User: How does a small helical protein grip a site made largely of loops, where greasy side chains lie among charges and backbone groups that need hydrogen-bond partners? The target is a CopG family transcriptional regulator from Hyphomicrobiales, and the minibinder has 67 residues.

Target sequence: MFVTGAFAAGLMAAPAAHAEGVKPPMTVIKSPWCGCCTAWVEIAETAGYTVKIVHREDFVPLKRQHGVPDDLAACHTVLVDQYVVEGHVPLEAVDRLLSERPEIRGIAVAGMPAGSPGMGDHGDAYDVVTFQPGTVEGSTVWMSVPAH

Starting binder: GEEEELYREFRRMVRVLRERPEELEFYYRMFRRRFGPSPEVDRFRDAIRNGDEELYDEVFELYKRWQ

Structure prediction before any mutation:
């Protein structure tokens, strides 16, 4: 009595497809008293990011906990994958960060430069810079934004 | 109205900033970066630091511009 089991030729599991066009979710941490951060969030959502907003009153220690150097601290702090995006960073700089995945803590726009995303249409030139955890040592220009 | 609600949030912020000097200094630096250095921005920090409520109407006007 022969039992012949014919197993169908295996459906090879397709390689895990990278989800092109799917953007990682963002957690935007802001103080309760920062209205300009809402405009940045709307721009990020228009660019295709899903955003969760978290309000914190203890903003300085939280920024330090996430490795934001004091010199680069800005009006909001974004957590996206393993990165920190600090302040009014252009979304194309964020897109590049998530594509290239450099060995850094994050990128920042210090302060709120006029003309940065969420800060009106006109302003002087500003830079997006890289940072390592808790320090500006070794920071480089990630993107230069011209006056406009 | 909306301005009354905004003033209540301003007063909450003032209370927190008086209790947390690092947060007050952070907002002072941010205001200097956004509005430029000026006596008005200096009064924002000093009025809150000192609890000088006579200046809170002026400080509230700067807070409204910040929003």
């Amino acid at each position: 009595m022969f039992v012949t089991g014919a197993f169908a030729a295996g459906l090879m599991a397709a390689p895990a497809a990278h989800a092109e066009g799917v953007k990682p979710p963002m957690t935007v941490i802001k103080s309760p008293w920062c209205g300009c951060c809402t405009a940045w969030v709307e721009i990020a959502e228009t660019a295709g990011y899903t955003v969760k907003i978290v309000h914190r009153e203890d903003f300085v220690p939280l920024k330090r906990q996430h490795g934001v150097p004091d010199d680069l601290a800005a009006c909001h702090t974004v957590l996206v994958d393993q990165y920190v995006v600090e302040g009014h960073v252009p979304l194309e700089a964020v897109d590049r960060l998530l594509s290239e995945r450099p060995e850094i803590r994050g990128i920042a726009v210090a302060g709120m430069p006029a003309g940065s995303p969420g800060m009106g249409d006109h302003g002087d030139a500003y830079d997006v810079v890289t940072f390592q955890p808790g320090t500006v040592e070794g920071s480089t220009v990630w993107m230069s934004v011209p006056a406009h | 109205g909306e301005e009354e609600e905004l003033y209540r949030e301003f007063r909450r912020m003032v209370r927190v900033l008086r209790e947390r000097p690092e947060e007050l200094e952070f907002y002072y630096r941010m205001f200097r970066r956004r509005f430029g250095p000026s006596p008005e921005v200096d009064r924002f920090r000093d009025a809150i630091r000192n609890g000088d409520e006579e200046l809170y109407d002026e400080v509230f006007e700067l807070y409204k511009r910040w929003q």

Reply: It has to combine nonpolar packing with well-placed polar groups. All structures and outcomes here are computed predictions, with nothing measured experimentally.

The binder's Glu9, Met13 and Val16 in helix 1 and Tyr63 in helix 4 surround target Trp33, whose backbone hydrogen-bonds with binder Trp66 and Gln67. Along helix 2, the binder's Glu22, Glu23 and Phe26 meet the region around target Val60, while its Met30, Arg33 and Arg34 face the loops near target Ala74 and Met112.

Each mutant carries replacements in the best binder so far, the incumbent.

User: What does Glu9→Phe/Arg12→Tyr/Arg34→Gln/Tyr63→Leu do?

Reply: Predicted binding is much weaker. In the incumbent, binder Glu9 and Tyr63 contact target Trp33, and binder Arg34 rests against target Met112 and Met119. The mutant cannot be placed reliably, so its contacts offer no explanation.

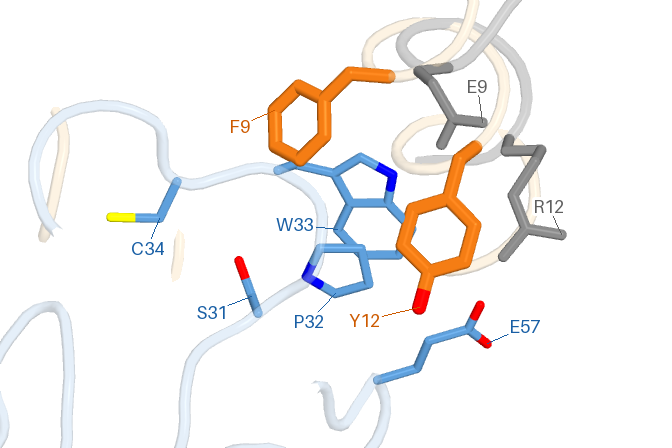
Glu9→Phe/Arg12→Tyr overlaid on the incumbent's pose near target Trp33 and Glu57, with old side chains gray, new ones orange and target residues blue. In every panel, a dashed line is a polar contact in that particular model; a bond that most other predictions lack is treated as absent in the text.

User: And Glu9→Arg/Glu22→Asn/Glu23→Lys/Gln67→Val?

Reply: This is expected to reduce affinity sharply, and no dependable pose emerges. The replacements remove binder Glu22, which pairs with target Arg64, and binder Glu23, which hydrogen-bonds to the backbone of target Phe59 and Val60. Side chains bonding to target Trp33 also go, so the damage may be cumulative.

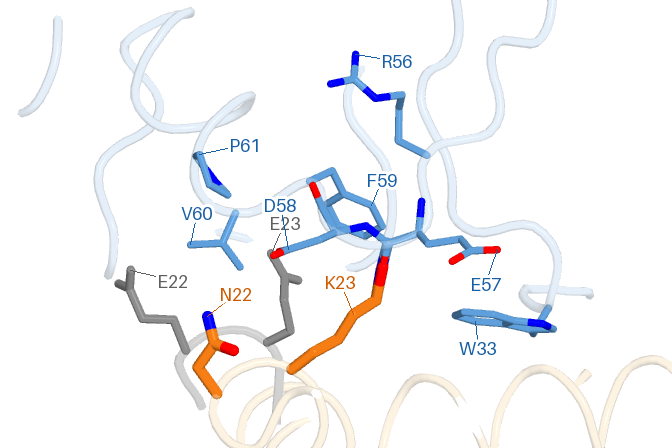
Glu22→Asn/Glu23→Lys near target Asp58, Phe59 and Val60.

User: What about Leu17→Phe?

Reply: Predicted binding is about the same, so the incumbent stays. The leucine has no lasting target contact, whereas phenylalanine reaches target Trp33. Contacts lost by binder Met30, Arg33 and Trp66 may cancel that gain.

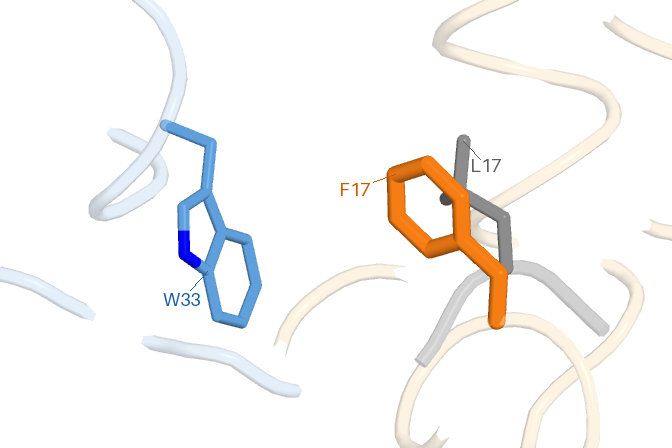
Leu17→Phe beside target Trp33.

User: How does Glu9→Lys/Val16→Ala/Glu23→Asp/Tyr63→Thr fare?

Reply: The modelled interaction gets much weaker. Binder Lys9 lies against target Trp33 without the glutamate's hydrogen bonds, and the binder's smaller Ala16 and Thr63 lose touch with that ring. Binder Asp23 retains only packing against target Val60. Uncovering the tryptophan plausibly matters, though no replacement is isolated here.

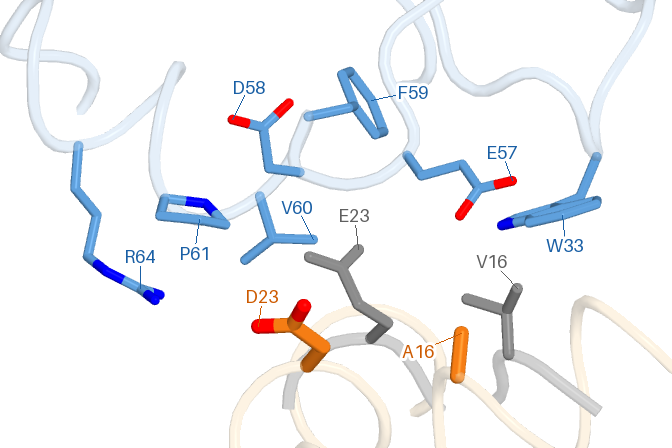
Val16→Ala/Glu23→Asp near target Trp33, Glu57 and Val60.

User: What happens with Arg34→Ala?

Reply: The mutant is predicted to bind more weakly. Arginine's long chain lies against target Met112 and Met119, while alanine only grazes the former. A charged residue can supply useful packing, and this one probably does.

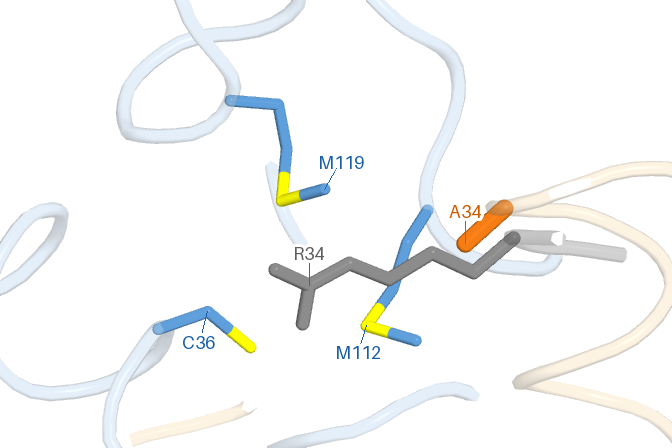
Arg34→Ala beside target Met112 and Met119.

User: And Arg20→Tyr/Glu23→Ala/Tyr27→Asp/Tyr63→Glu?

Reply: Predicted binding is far weaker. The incumbent uses its Glu23 to bond to the target backbone, its Tyr27 to bond to target Ser31, and its Tyr63 to cover target Trp33. Disturbing them together may be too much, but the new pose is too uncertain to tell.

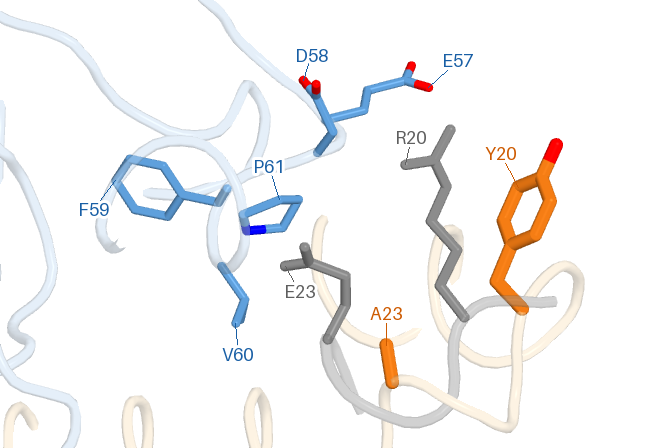
Arg20→Tyr/Glu23→Ala overlaid on the incumbent's pose near target Glu57, Asp58 and Phe59.

User: What does Met13→Ile do?

Reply: It is expected to reduce affinity. Isoleucine keeps methionine's contact with target Trp33 and adds target Pro32, but the neighbours shift: binder Leu17 and Tyr27 gain packing, while binder Val16, Glu23 and Arg34 lose some. A branched side chain may fit less comfortably than flexible methionine.

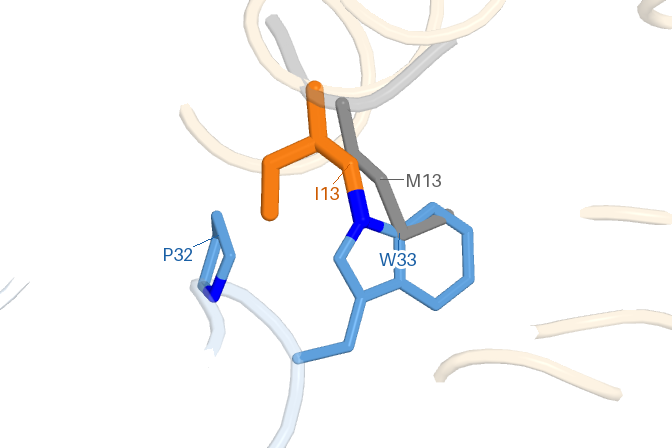
Met13→Ile beside target Pro32 and Trp33.

User: And Met13→Tyr?

Reply: The modelled interaction gets weaker. Tyrosine also touches target Pro32 and Trp33, with nothing lost elsewhere, so the contacts leave this unexplained. Both results would fit a preference for methionine's slender, adaptable shape.

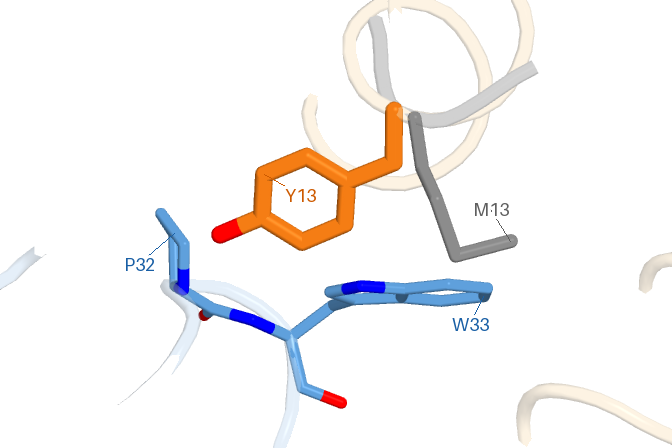
Met13→Tyr beside target Pro32 and Trp33.

User: What about Gln67→His, at the binder's C-terminus?

Reply: Predicted binding is weaker. Histidine preserves the hydrogen bond to the backbone of target Trp33 and adds packing against target Trp33 and Gly35. Nothing in these contacts accounts for the decline.

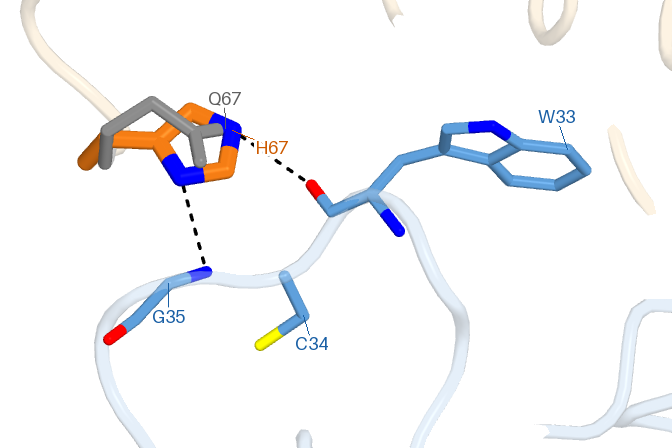
Gln67→His near target Trp33, Cys34 and Gly35.

User: How does Arg20→Asn/Glu23→Leu/Phe26→Met/Met30→Arg fare?

Reply: It is predicted to bind far more weakly, with no trustworthy pose. Leucine cannot reproduce the side-chain hydrogen bonds of binder Glu23, and arginine brings charge where binder Met30 meets target Ala74 and Met112. Either could contribute.

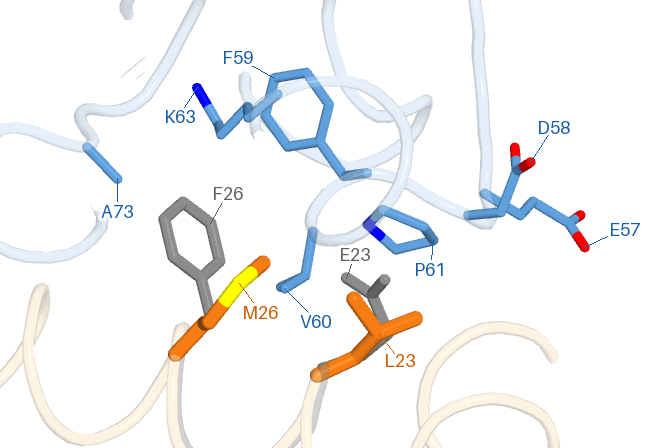
Glu23→Leu/Phe26→Met overlaid on the incumbent's pose near target Phe59, Val60 and Lys63.

User: What happens with Phe26→Gly?

Reply: The modelled interaction weakens. The ring spans target Phe59, Val60, Lys63, Ala73 and Ala74, whereas glycine merely brushes target Val60. Lost packing is the likely cause, and glycine may also loosen helix 2.

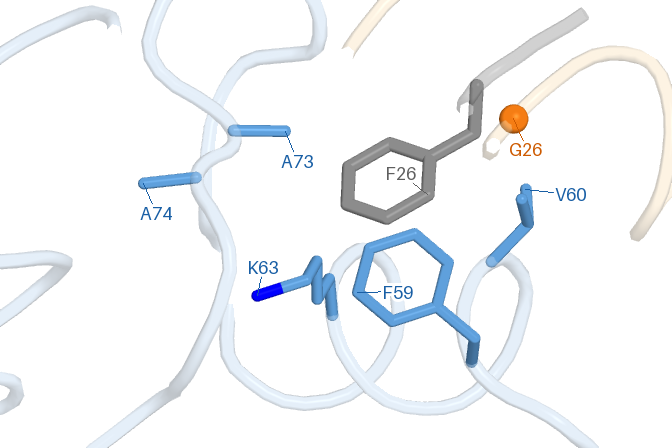
Phe26→Gly among target Phe59, Val60, Lys63 and Ala74.

User: And Glu23→Asp on its own?

Reply: Predicted binding is essentially unchanged, and the incumbent stays. Shorter by one carbon, aspartate still touches target Val60 but loses the hydrogen bonds to the target backbone. Those bonds appear dispensable here, perhaps because binder Tyr27 and Trp66 gain packing. This replacement alone therefore does not explain the earlier mutant containing it.

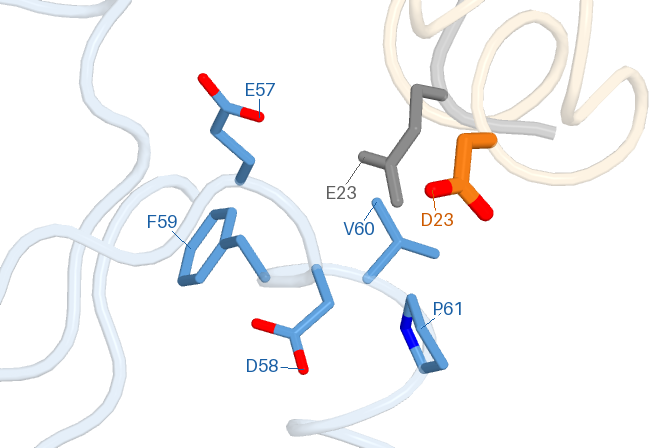
Glu23→Asp beside target Asp58, Phe59 and Val60.

User: What does Met30→Val do?

Reply: It is expected to reduce affinity. Methionine bridges target Ala74 and Met112, while valine reaches only the latter. Its shorter reach and lower preference for helices could both matter.

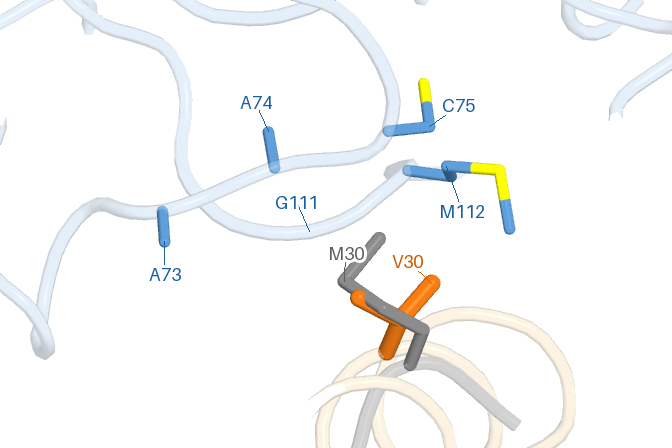
Met30→Val near target Ala74 and Met112.

User: What about Met13→Leu/Arg20→Ile/Phe26→Met/Arg33→His?

Reply: Predicted binding is weaker. Binder Leu13 still touches target Trp33, and binder Ile20 settles against target Asp58. However, binder Met26 misses target Ala74, and binder His33 lacks arginine's hydrogen bonds to the backbone of target Asp71 and Ala73. These effects cannot be separated.

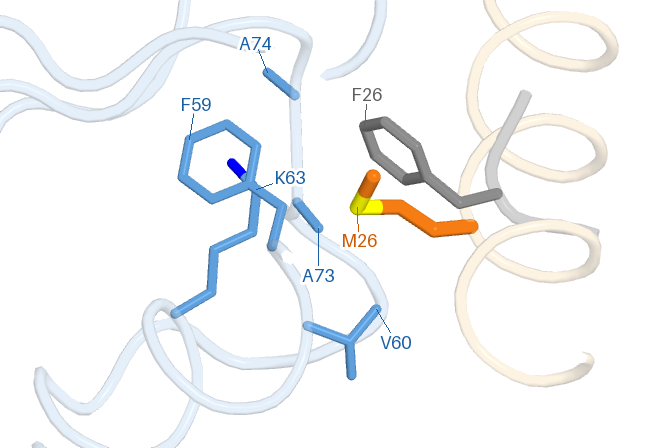
Phe26→Met among target Phe59, Val60, Ala73 and Ala74.

User: How does Glu9→Ile fare?

Reply: This mutant is predicted to bind more tightly and becomes the incumbent. Glutamate's hydrogen bonding to target Trp33 gives way to nonpolar packing, while binder Tyr27 and Tyr63 form new hydrogen bonds to that residue and binder Trp66 loses its own. Isoleucine probably suits the broad indole ring better than a charge does. Phenylalanine at this position came with other replacements, so its own effect remains unknown.

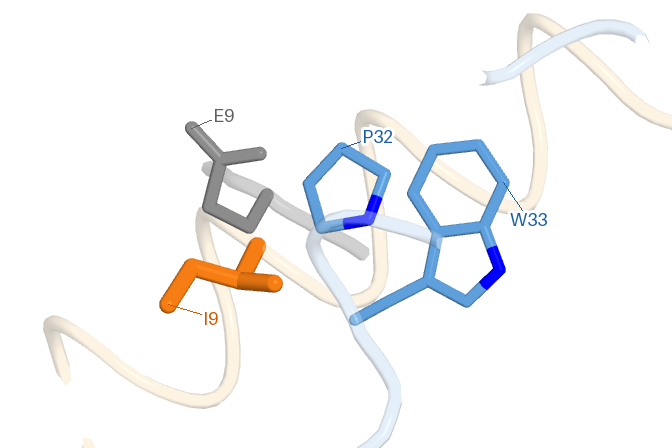
Glu9→Ile beside target Pro32 and Trp33.

User: With Ile9 carried forward in the binder, what does Tyr27→Glu/Phe31→Met/Arg33→Ile/Tyr63→Phe do?

Reply: The modelled interaction gets stronger, and all these replacements enter the incumbent. Binder Glu27 keeps the hydrogen bond to target Ser31 and the packing against target Trp33. Binder Ile33 gives up arginine's bonds to the target backbone and lies against target Gly111 and Met112.

The binder's Met31 has no persistent target contact, and its Phe63 only skims target Trp33, but the backbones of binder Trp66 and Gln67 now bond to that of target Gly35. The new packing and backbone pairing may outweigh the losses, though the credit belongs to the set.

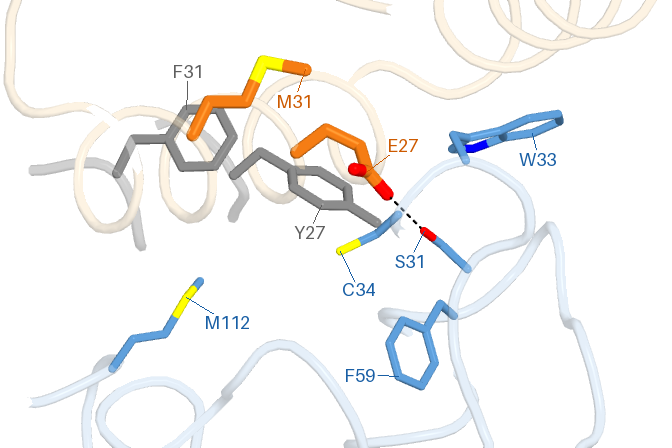
Tyr27→Glu/Phe31→Met near target Ser31, Trp33 and Met112.

User: And Arg12→Tyr/Val16→Arg/Arg20→Asn/Met30→Asp?

Reply: Predicted binding is far weaker, and the mutant has no reliable placement. It removes binder Arg12, which by now forms a salt bridge with target Glu57. It also puts charges where binder Val16 meets target Trp33 and where binder Met30 meets target Ala74, Cys75 and Met112. Burying those charges would probably be costly.

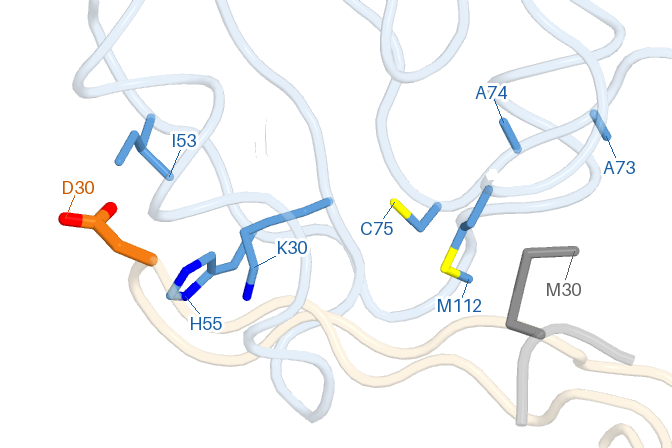
Met30→Asp overlaid on the incumbent's pose near target Ala74, Cys75 and Met112.

User: Which design is best overall?

Reply: The one carrying Glu9→Ile/Tyr27→Glu/Phe31→Met/Arg33→Ile/Tyr63→Phe. It is predicted to bind much more tightly than the start, with a confidently modelled interface.

Final binder: GEEEELYRIFRRMVRVLRERPEELEFEYRMMRIRFGPSPEVDRFRDAIRNGDEELYDEVFELFKRWQ

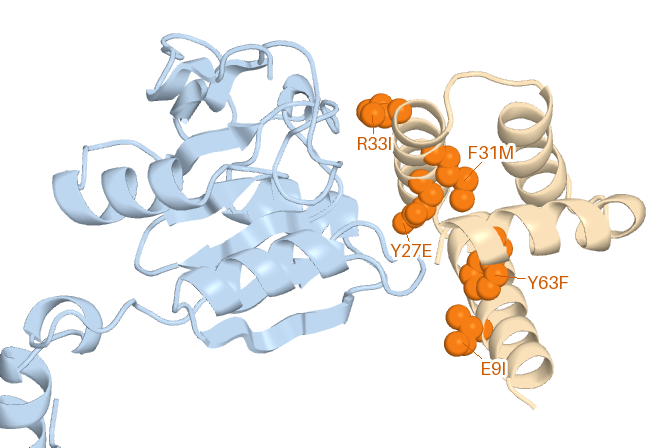
The whole final complex, with the target pale blue, the binder pale orange and side chains that differ from the start as orange spheres.

User: What does this target want from a binder?

Reply: The predictions favor a largely nonpolar cradle for target Trp33, built from binder Ile9, Met13, Val16 and Trp66. Isoleucine at binder position 9 is the only improvement shown in isolation, and at 13, methionine is preferred to isoleucine or tyrosine.

Along binder helix 2, they favor side chains with reach: an aromatic ring at 26 for target Phe59 and Val60, methionine at 30 for target Ala74 and Met112, and arginine's long chain at 34. Binder Glu27 and Ile33 are supported only as part of a group.

Polar contacts complete the modelled interface. Binder Arg12 and Glu22 pair with target Glu57 and Arg64, respectively, the binder's C-terminal backbone bonds to target Gly35, and binder position 23 accepts either glutamate or aspartate.

The predictions disfavor shrinking binder positions 26, 30 or 34, and combinations that put charge at 30 or strip away several polar contacts. Extra contacts alone do not ensure stronger predicted binding, so each replacement is best judged together with what its neighbours gain and lose.